# Reading the interface of a minibinder and a GntR family regulator

The binder covers an exposed β-strand edge and the neighboring hydrophobic face of a GntR family transcriptional regulator from Pseudomonadota. This 72-residue minibinder pairs its own strands with that edge and lays a helix across the face.

Target sequence: MSPKPVTYDPTRWSGFMTYVAEQGRLPATETLQVKTEKQPPAILGIFGKGVRNPLYRVERRRSIDERPVLVEDITINPALAPGLARHNLNGSLSGVLRDVYGLVVTRNHVEMRACALVRHTAECLGVKSGTPGLLVIRTSYDTRGRVIEYDQEYWCANAIRIEVDLTVA

Starting binder: DDSEELVDLEIVLDVDLKKTNPEDVLEKAKEKVEEAAEEAKDNGLLNSEVLIILALMLVVFVYFVFKFDDDS

The predicted pose of the binder on its target:
């Protein structure tokens, strides 16, 4: 029997964790890793010319009622956010970036792919390897076109009740 | 990294957070999900698992495009 998913209403303008709390459920964010490490050329290249390794890598797990729903693998340019690891990253990371570092996101590029959750990600989410999920890749930009963060999010399909009408001819 | 492609199903969207009407983006997201569903049907890949993933894509589109900064 599947755990009860959270109902999401896209007409409400609030973040995921705020929305979950408004429904009387218990959201949580746990920072799993904060590292400074060399990123592969494909990821480094997203940040643009002149940005050099190593970069920050922040891994977080988000849960509802102690059930994991997603894992985030977040890459950040240390030149824009020096000393990021000293801050509490279990809360609003975007809040830290904005309030401490003056970094404001004004544009997102979002790519989503159906995926099978495997290895470390499946373990972090407490699911069998091969479980269907969603990979969301979000690249966030400021008004100057700088990449503020590159976020790879792995979602478990069972965590959210989906109430939308789709038409498939 | 720690995922494998389950099906060849991908959606891409660029959103300017300062110029976007939420209802327009929801409609655009629905349109892209419906296009992906039709493509999956044409390729013989449409099943209940794919439909669930497509619906999740719609929810996550709205969540991350509009509201990612409100998490605390």
């Amino acid at each position: 029997m599947s755990p009860k998913p959270v109902t999401y209403d896209p007409t409400r303008w609030s973040g995921f964790m705020t929305y979950v709390a408004e429904q009387g459920r218990l959201p949580a964010t746990e920072t799993l890793q904060v590292k400074t490490e060399k990123q592969p050329p494909a990821i480094l290249g997203i940040f643009g010319k002149g940005v050099r390794n190593p970069l920050y890598r922040v891994e977080r797990r988000r849960s509802i009622d102690e059930r994991p729903v997603l894992v985030e693998d977040i890459t950040i340019n240390p030149a824009l956010a020096p000393g990021l690891a000293r801050h509490n990253l279990n809360g609003s990371l975007s809040g830290v970036l904005r309030d401490v570092y003056g970094l404001v996101v004004t544009r997102n590029h979002v790519e989503m792919r159906a995926c099978a959750l495997v290895r470390h990600t499946a373990e972090c989410l407490g699911v069998k390897s091969g479980t269907p999920g969603l990979l969301v890749i979000r690249t966030s930009y400021d008004t100057r076109g700088r990449v503020i963060e590159y976020d790879q999010e792995y979602w478990c399909a069972n965590a959210i009740r989906i109430e939308v009408d789709l038409t498939v001819a | 990294d720690d995922s494998e492609e389950l099906v060849d199903l991908e959606i891409v969207l660029d959103v300017d957070l300062k110029k976007t009407n939420p209802e327009d983006v929801l409609e655009k997201a629905k349109e892209k999900v419906e296009e992906a569903a039709e493509e999956a049907k044409d390729n013989g890949l449409l099943n209940s698992e794919v439909l669930i993933i497509l619906a999740l894509m719609l929810v996550v589109f709205v969540y991350f495009v509009f509201k990612f900064d409100d998490d605390s």

All structures and outcomes here come from a structure prediction model, and real binding may differ. Each mutant is compared with the parent, meaning the best design so far, and every substitution is in the binder.

## Alanine in place of Val60, arginine in place of Asp71

Val60 packs against target Met112, Leu134, Val136 and Trp155, while Asp71 forms a salt bridge with target Arg62. What follows from shrinking one and reversing the other's charge?

Result: The mutant performs about like the parent in silico and is not kept. Ala60 touches only target Trp155, and Arg71 sits near the like-charged target Arg98. These apparent losses leave the even outcome unexplained.

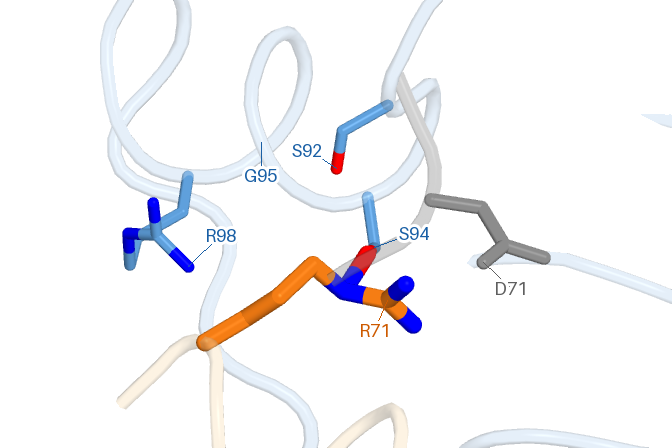
Arginine in place of Asp71 near target Ser94 and Arg98, with the old binder overlaid on the new pose (old side chain gray, new orange, target blue). Here and below, any dashes link polar atoms that lie close in one sampled model; the text counts only contacts that most of the models share.

## Serine in place of Asp1, tyrosine in place of Leu58, glutamate in place of Asp70

Asp1 hydrogen-bonds through its backbone to target Arg119, Leu58 meets target Val164, and Asp70 grazes target Thr18. How does this combination fare?

Result: It underperforms in silico, with no reliable placement on the target. Tyrosine may be too bulky at 58, though it is not tested alone.

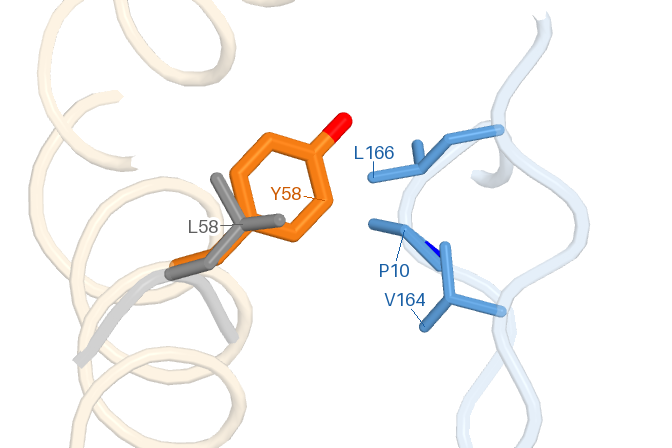
Tyrosine in place of Leu58, with target Pro10, Val164 and Leu166.

## Tyrosine in place of Val12, leucine in place of Asp71

Val12 rests on target Glu111; besides its salt bridge, Asp71 hydrogen-bonds to the backbone of target Phe16 and Met17. Do a ring and a greasy side chain suit these spots?

Result: The pair is predicted to diminish binding, and the pose becomes uncertain. Leucine cannot make aspartate's polar contacts, but arginine was tolerated there, so Tyr12 may contribute.

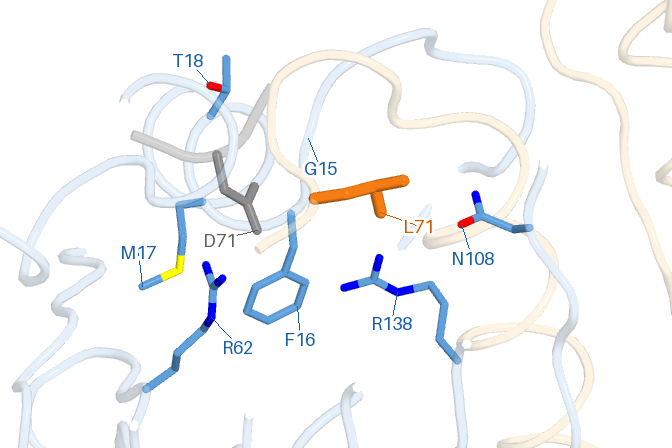
Leucine in place of Asp71, overlaid on the parent's pose beside target Phe16, Met17 and Arg62.

## Methionine in place of Leu17, serine in place of Val33, aspartate in place of Glu49

Leu17 packs against target Val105 and Thr106, Val33 touches target Leu166, and Glu49 has no consistent partner. What do these substitutions do?

Result: The mutant underperforms in silico and docks in no dependable way. Altered hydrophobic packing at 17 or 33 is a possible cause.

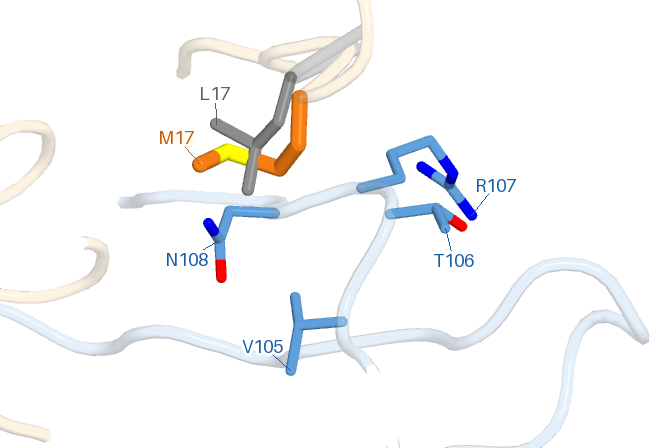
Methionine in place of Leu17, near target Val105 and Thr106.

## Glutamine in place of Asp2, methionine in place of Leu51

Asp2 pairs its backbone with target Val118 and touches His120 and Thr121, whereas Leu51 only brushes target Val168. Does predicted binding move?

Result: It stays essentially level, and the parent is retained. Gln2 hydrogen-bonds to target Asp73 and Thr121, perhaps offsetting the lost pairing. Met51 remains peripheral.

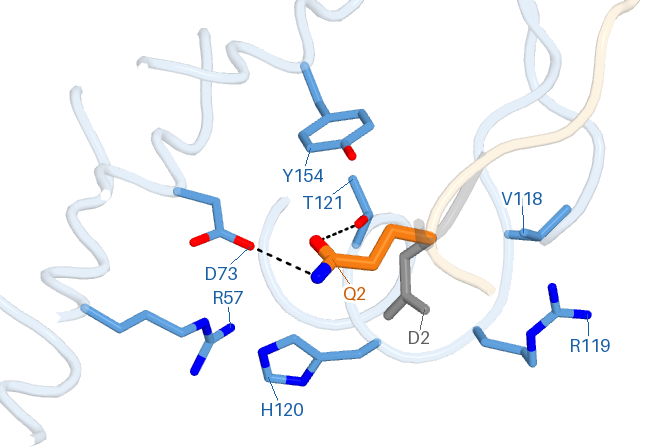
Glutamine in place of Asp2, with target Asp73, Thr121 and Tyr154.

## Valine in place of Pro22, glutamine in place of Met57

Pro22 leans on target Trp13, and Met57 lies against target Met112, Arg113 and Leu134. How does the interface respond?

Result: These substitutions are predicted to diminish binding, leaving no trustworthy pose. A polar amide probably suits the greasy surroundings of position 57 poorly, although Val22 could also matter.

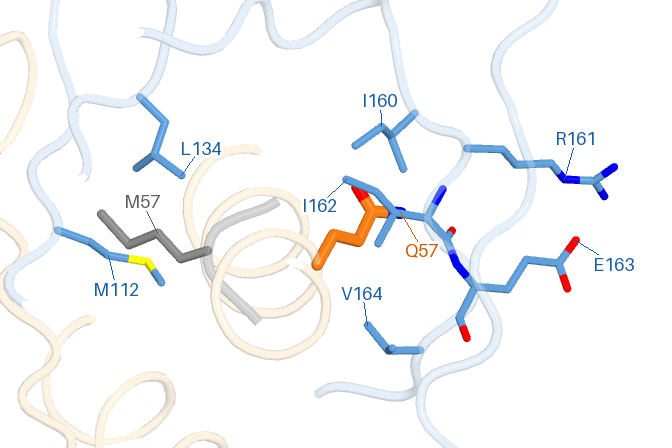
Glutamine in place of Met57, overlaid on the parent's pose near target Met112 and Leu134.

## Arginine in place of Tyr63, tyrosine in place of Phe66 and Phe68

Tyr63 packs among target Tyr8, Phe16 and Trp155. Phe66 touches target Trp13, and Phe68 hardly reaches target Ser94. What does added polarity bring?

Result: The mutant outperforms the parent by a wide margin in silico and becomes the new parent. Arg63 packs against target Tyr19, while Tyr66 keeps the Trp13 contact and gains a backbone hydrogen bond to target Asn108. Tyr68 settles against target Ser94, Val105 and Arg138 and hydrogen-bonds to Glu149. A ring tipped with a hydroxyl plausibly suits this partly polar pocket, but the credit belongs to the whole set.

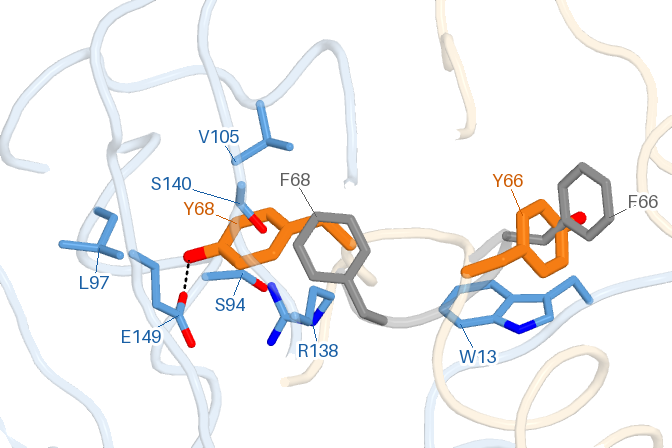
Tyrosine in place of Phe68 and Phe66, with target Trp13, Val105, Arg138 and Glu149.

## Asparagine in place of Asp2 and Asp70, glycine in place of Asp71

In this parent, Asp2 forms a salt bridge with target Arg119, Asp70 skims target Arg98, and Asp71 hydrogen-bonds to target Thr18. What happens without these charges?

Result: Predicted binding diminishes and the pose shifts. Asn2 contacts target Thr121 and Tyr154 but lacks the salt bridge, while positions 70 and 71 lose steady contact. Looser anchoring at both ends may be responsible.

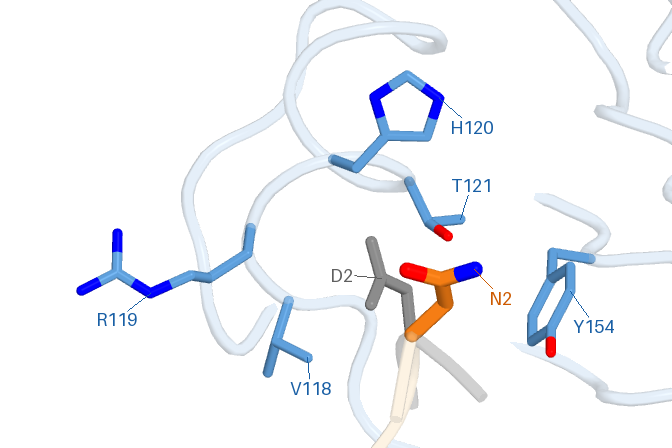
Asparagine in place of Asp2, near target Arg119, Thr121 and Tyr154.

## Leucine in place of Ile11, isoleucine in place of Asp69

Ile11 pairs with and packs against target Met112; Asp69 touches target Gly15 and bonds through its backbone to Ser94. How do the replacements compare?

Result: The mutant underperforms severely in silico, without a credible pose. Leucine favors strands less than isoleucine does, which might matter, as might a greasy side chain in the polar tail.

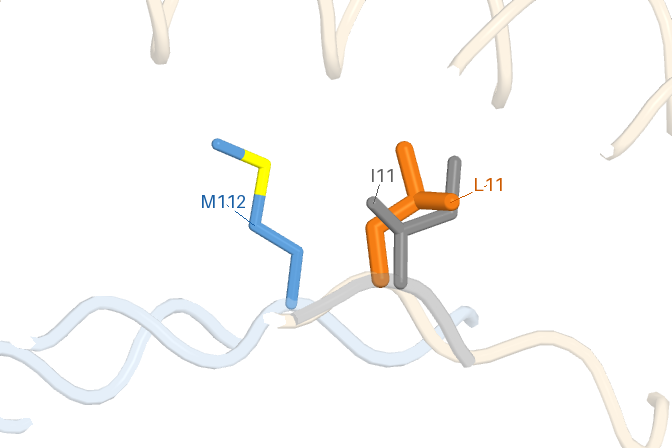
Leucine in place of Ile11, beside target Met112.

## Tyrosine in place of Glu4, arginine in place of Leu9

Glu4 and Leu9 make backbone hydrogen bonds with target Ala116 and Ala114, respectively. Does side-chain identity matter here?

Result: A large drop in binding is predicted, and no pose is well supported. The backbone contacts alone do not explain this, though Arg9 may bring charge where a hydrophobic group fits better.

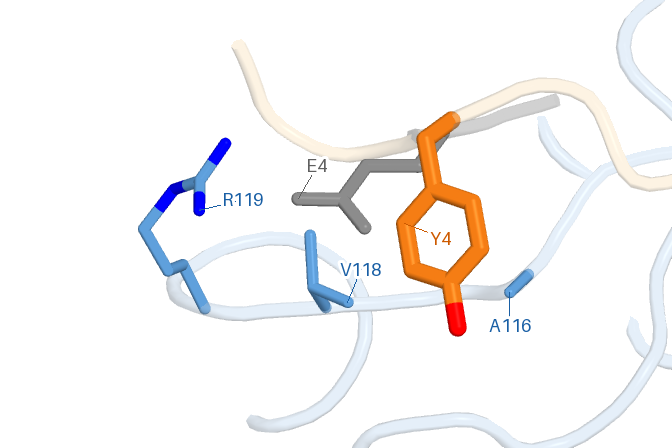
Tyrosine in place of Glu4, with target Ala116, Val118 and Arg119.

## Arginine in place of Glu10, leucine in place of Asp16, serine in place of Leu17

Glu10 lies against target Glu111 and Arg113, Asp16 grazes target Thr106 and Arg107, and Leu17 packs on Val105 and Thr106. What comes of reworking this stretch?

Result: In silico, the mutant falls far below the parent and its placement is unresolved. Removing acids near target arginines could hurt, as could losing leucine's packing.

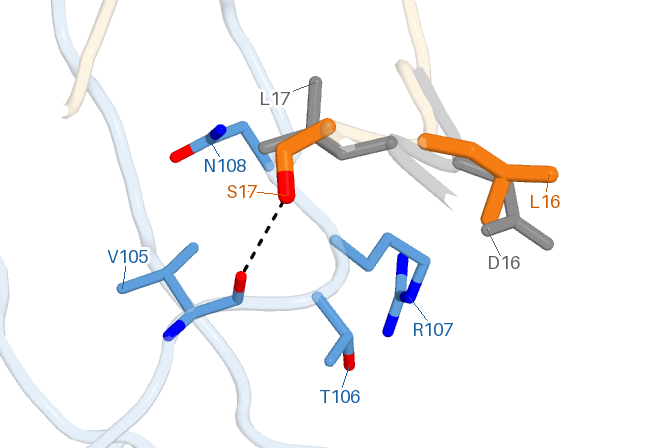
Serine in place of Leu17 and leucine in place of Asp16, along target Val105 to Asn108.

## Phenylalanine in place of Leu17, tyrosine in place of Phe64

Leu17 sits by target Val105, and Phe64 nestles among target Phe16, Tyr19 and Trp155. How do larger side chains fare?

Result: They are predicted to diminish binding sharply, with no convincing pose. The ring at 17 may fit badly, or the hydroxyl at 64 may be buried without a partner.

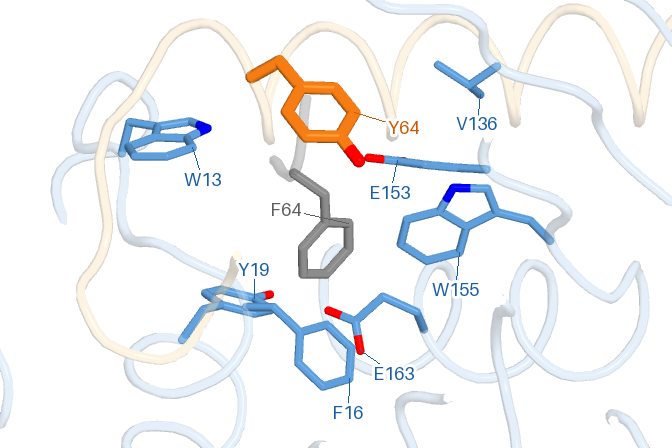
Tyrosine in place of Phe64, overlaid on the parent's pose among target Phe16, Tyr19 and Trp155.

## Phenylalanine in place of Val12, asparagine in place of Arg63 and Tyr66

Val12, Arg63 and Tyr66 pack against target Glu111, Tyr19 and Trp13, respectively. What is the effect of a ring and two short amides?

Result: The mutant underperforms in silico. Phe12 still meets target Glu111, and Asn63 and Asn66 hydrogen-bond to the target backbone at Phe16 and Trp13. These bonds may not repay the lost contacts with target Tyr19 and Asn108, and both mutants with a ring at 12 fall short.

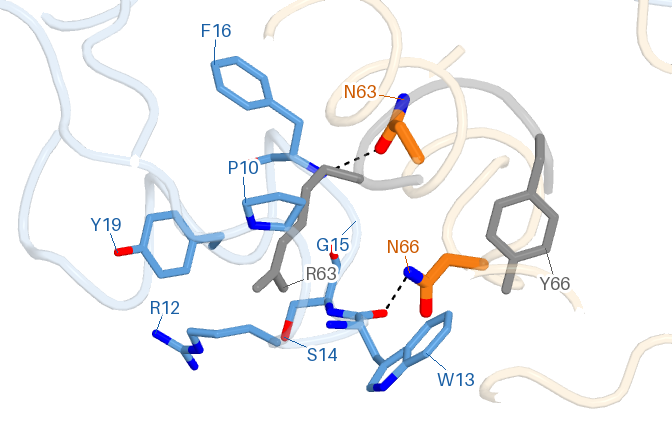
Asparagine in place of Arg63 and Tyr66, near target Trp13, Phe16 and Tyr19.

## Leucine in place of Glu10, glutamate in place of Asp16, asparagine in place of Ile53

Glu10 sits close to the like-charged target Glu111 and also touches Arg113. Asp16 is marginal, and Ile53 packs against target Ala114. Where does this mutant land?

Result: It underperforms heavily in silico and cannot be placed reliably. Both mutants lacking Glu10 do poorly, hinting that the acid is useful beside target Arg113, but polar Asn53 may also disrupt packing.

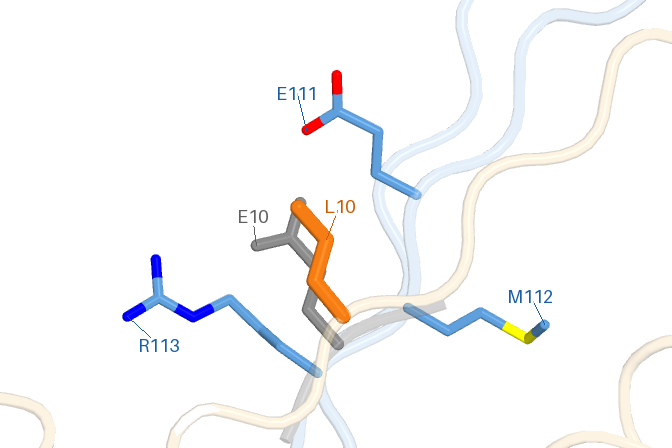
Leucine in place of Glu10, with target Glu111, Met112 and Arg113.

## Asparagine in place of Leu17, phenylalanine in place of Leu56

Leu17 touches target Val105 and Thr106, while Leu56 meets target Ile160 and Val164. How does predicted binding change?

Result: It diminishes, even though Phe56 spreads across target Leu134, Trp155, Ala157 and Ile162. Asn17 gains a hydrogen bond to target Asn108 but gives up Val105. Every mutant replacing Leu17 underperforms, suggesting that leucine's shape matters, though it never changes alone.

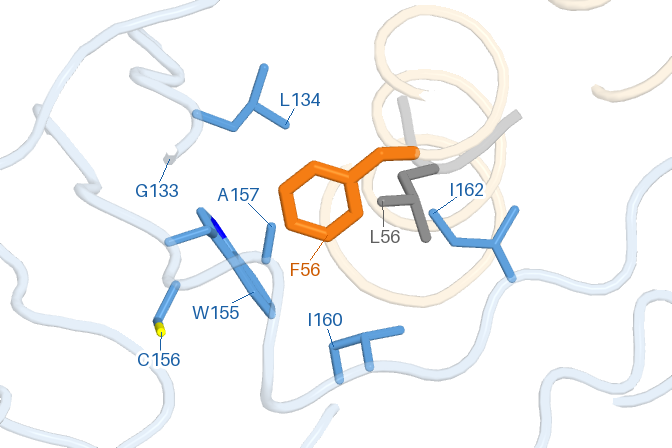
Phenylalanine in place of Leu56, among target Leu134, Trp155, Ile160 and Ile162.

## Serine in place of Asp2, glutamate in place of Asp14, leucine in place of Phe61

Asp2 engages target Val118 through Thr121, Asp14 hydrogen-bonds to target His109, and Phe61 covers target Val110 and Met112. What is the net effect?

Result: The mutant underperforms the parent in silico. Glu14 adds a salt bridge with target Arg107, but Ser2 loses the one with Arg119, and Leu61 no longer reaches Val110. The losses seem to outweigh the gain.

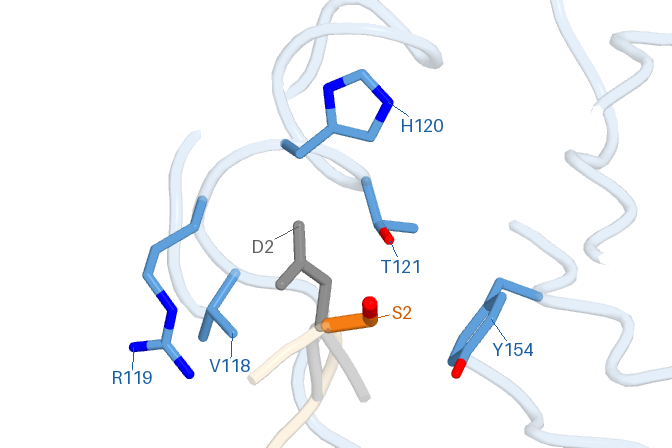
Serine in place of Asp2, near target Arg119, Thr121 and Tyr154.

## Glutamate in place of Lys18, methionine in place of Ile53

Lys18 rests on target Thr106, and Ile53 on target Ala114. What do a reversed charge and an unbranched side chain do?

Result: Together they are predicted to boost binding greatly, and both are kept. Each retains its partner, and the Asp71 backbone gains a hydrogen bond to target Ser92, so the contacts explain little of the improvement. Flexible methionine may fit better while staying hydrophobic, unlike asparagine, and glutamate may suit the nearby target arginines.

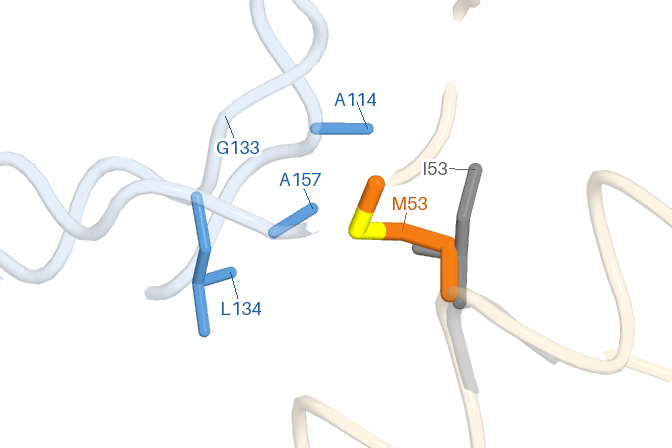
Methionine in place of Ile53, with target Ala114, Leu134 and Ala157.

## The best design

This last mutant is the best overall and far outperforms the start in silico, with a confidently modelled interface. It carries Glu18, Met53, Arg63, Tyr66 and Tyr68.

Final binder: DDSEELVDLEIVLDVDLEKTNPEDVLEKAKEKVEEAAEEAKDNGLLNSEVLIMLALMLVVFVRFVYKYDDDS

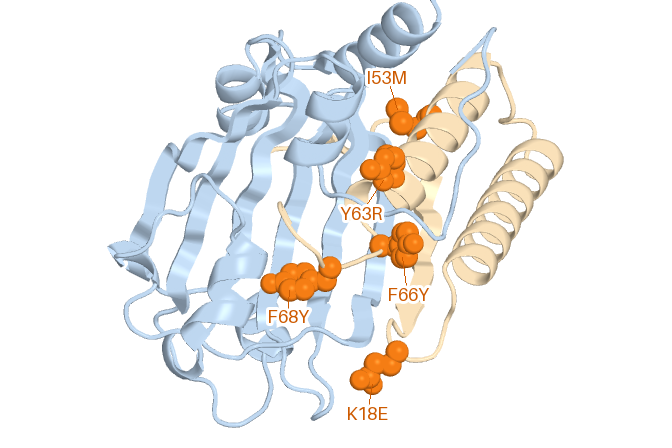
The final complex, with the target pale blue, the binder pale orange and side chains that differ from the start as orange spheres.

## What this target wants

Since substitutions always come in groups, preferences at single positions are inferences. The predictions favor backbone pairing along the target edge from Thr106 to Val118, with Leu9, Ile11 and Leu17 retained in the binder. They also favor acids near target arginines: binder Asp2 by Arg119, Glu10 by Arg113, Asp14 by Arg107 and Asp70 by Arg98.

On the helix, the predictions favor hydrophobic Met53, Leu56, Met57, Phe61 and Phe64 against the target face formed by Val110, Met112, Ala114, Leu134, Trp155 and Ile160. Toward the tail, they favor side chains that combine packing with hydrogen bonding: binder Arg63 by target Ser14 and Tyr19, Tyr66 by Tyr8 and Trp13, and Tyr68 reaching Glu149.

They argue against polar groups at binder positions 53, 57 and 64, rings at 12, replacing Leu17, and greasy residues in the acidic tail.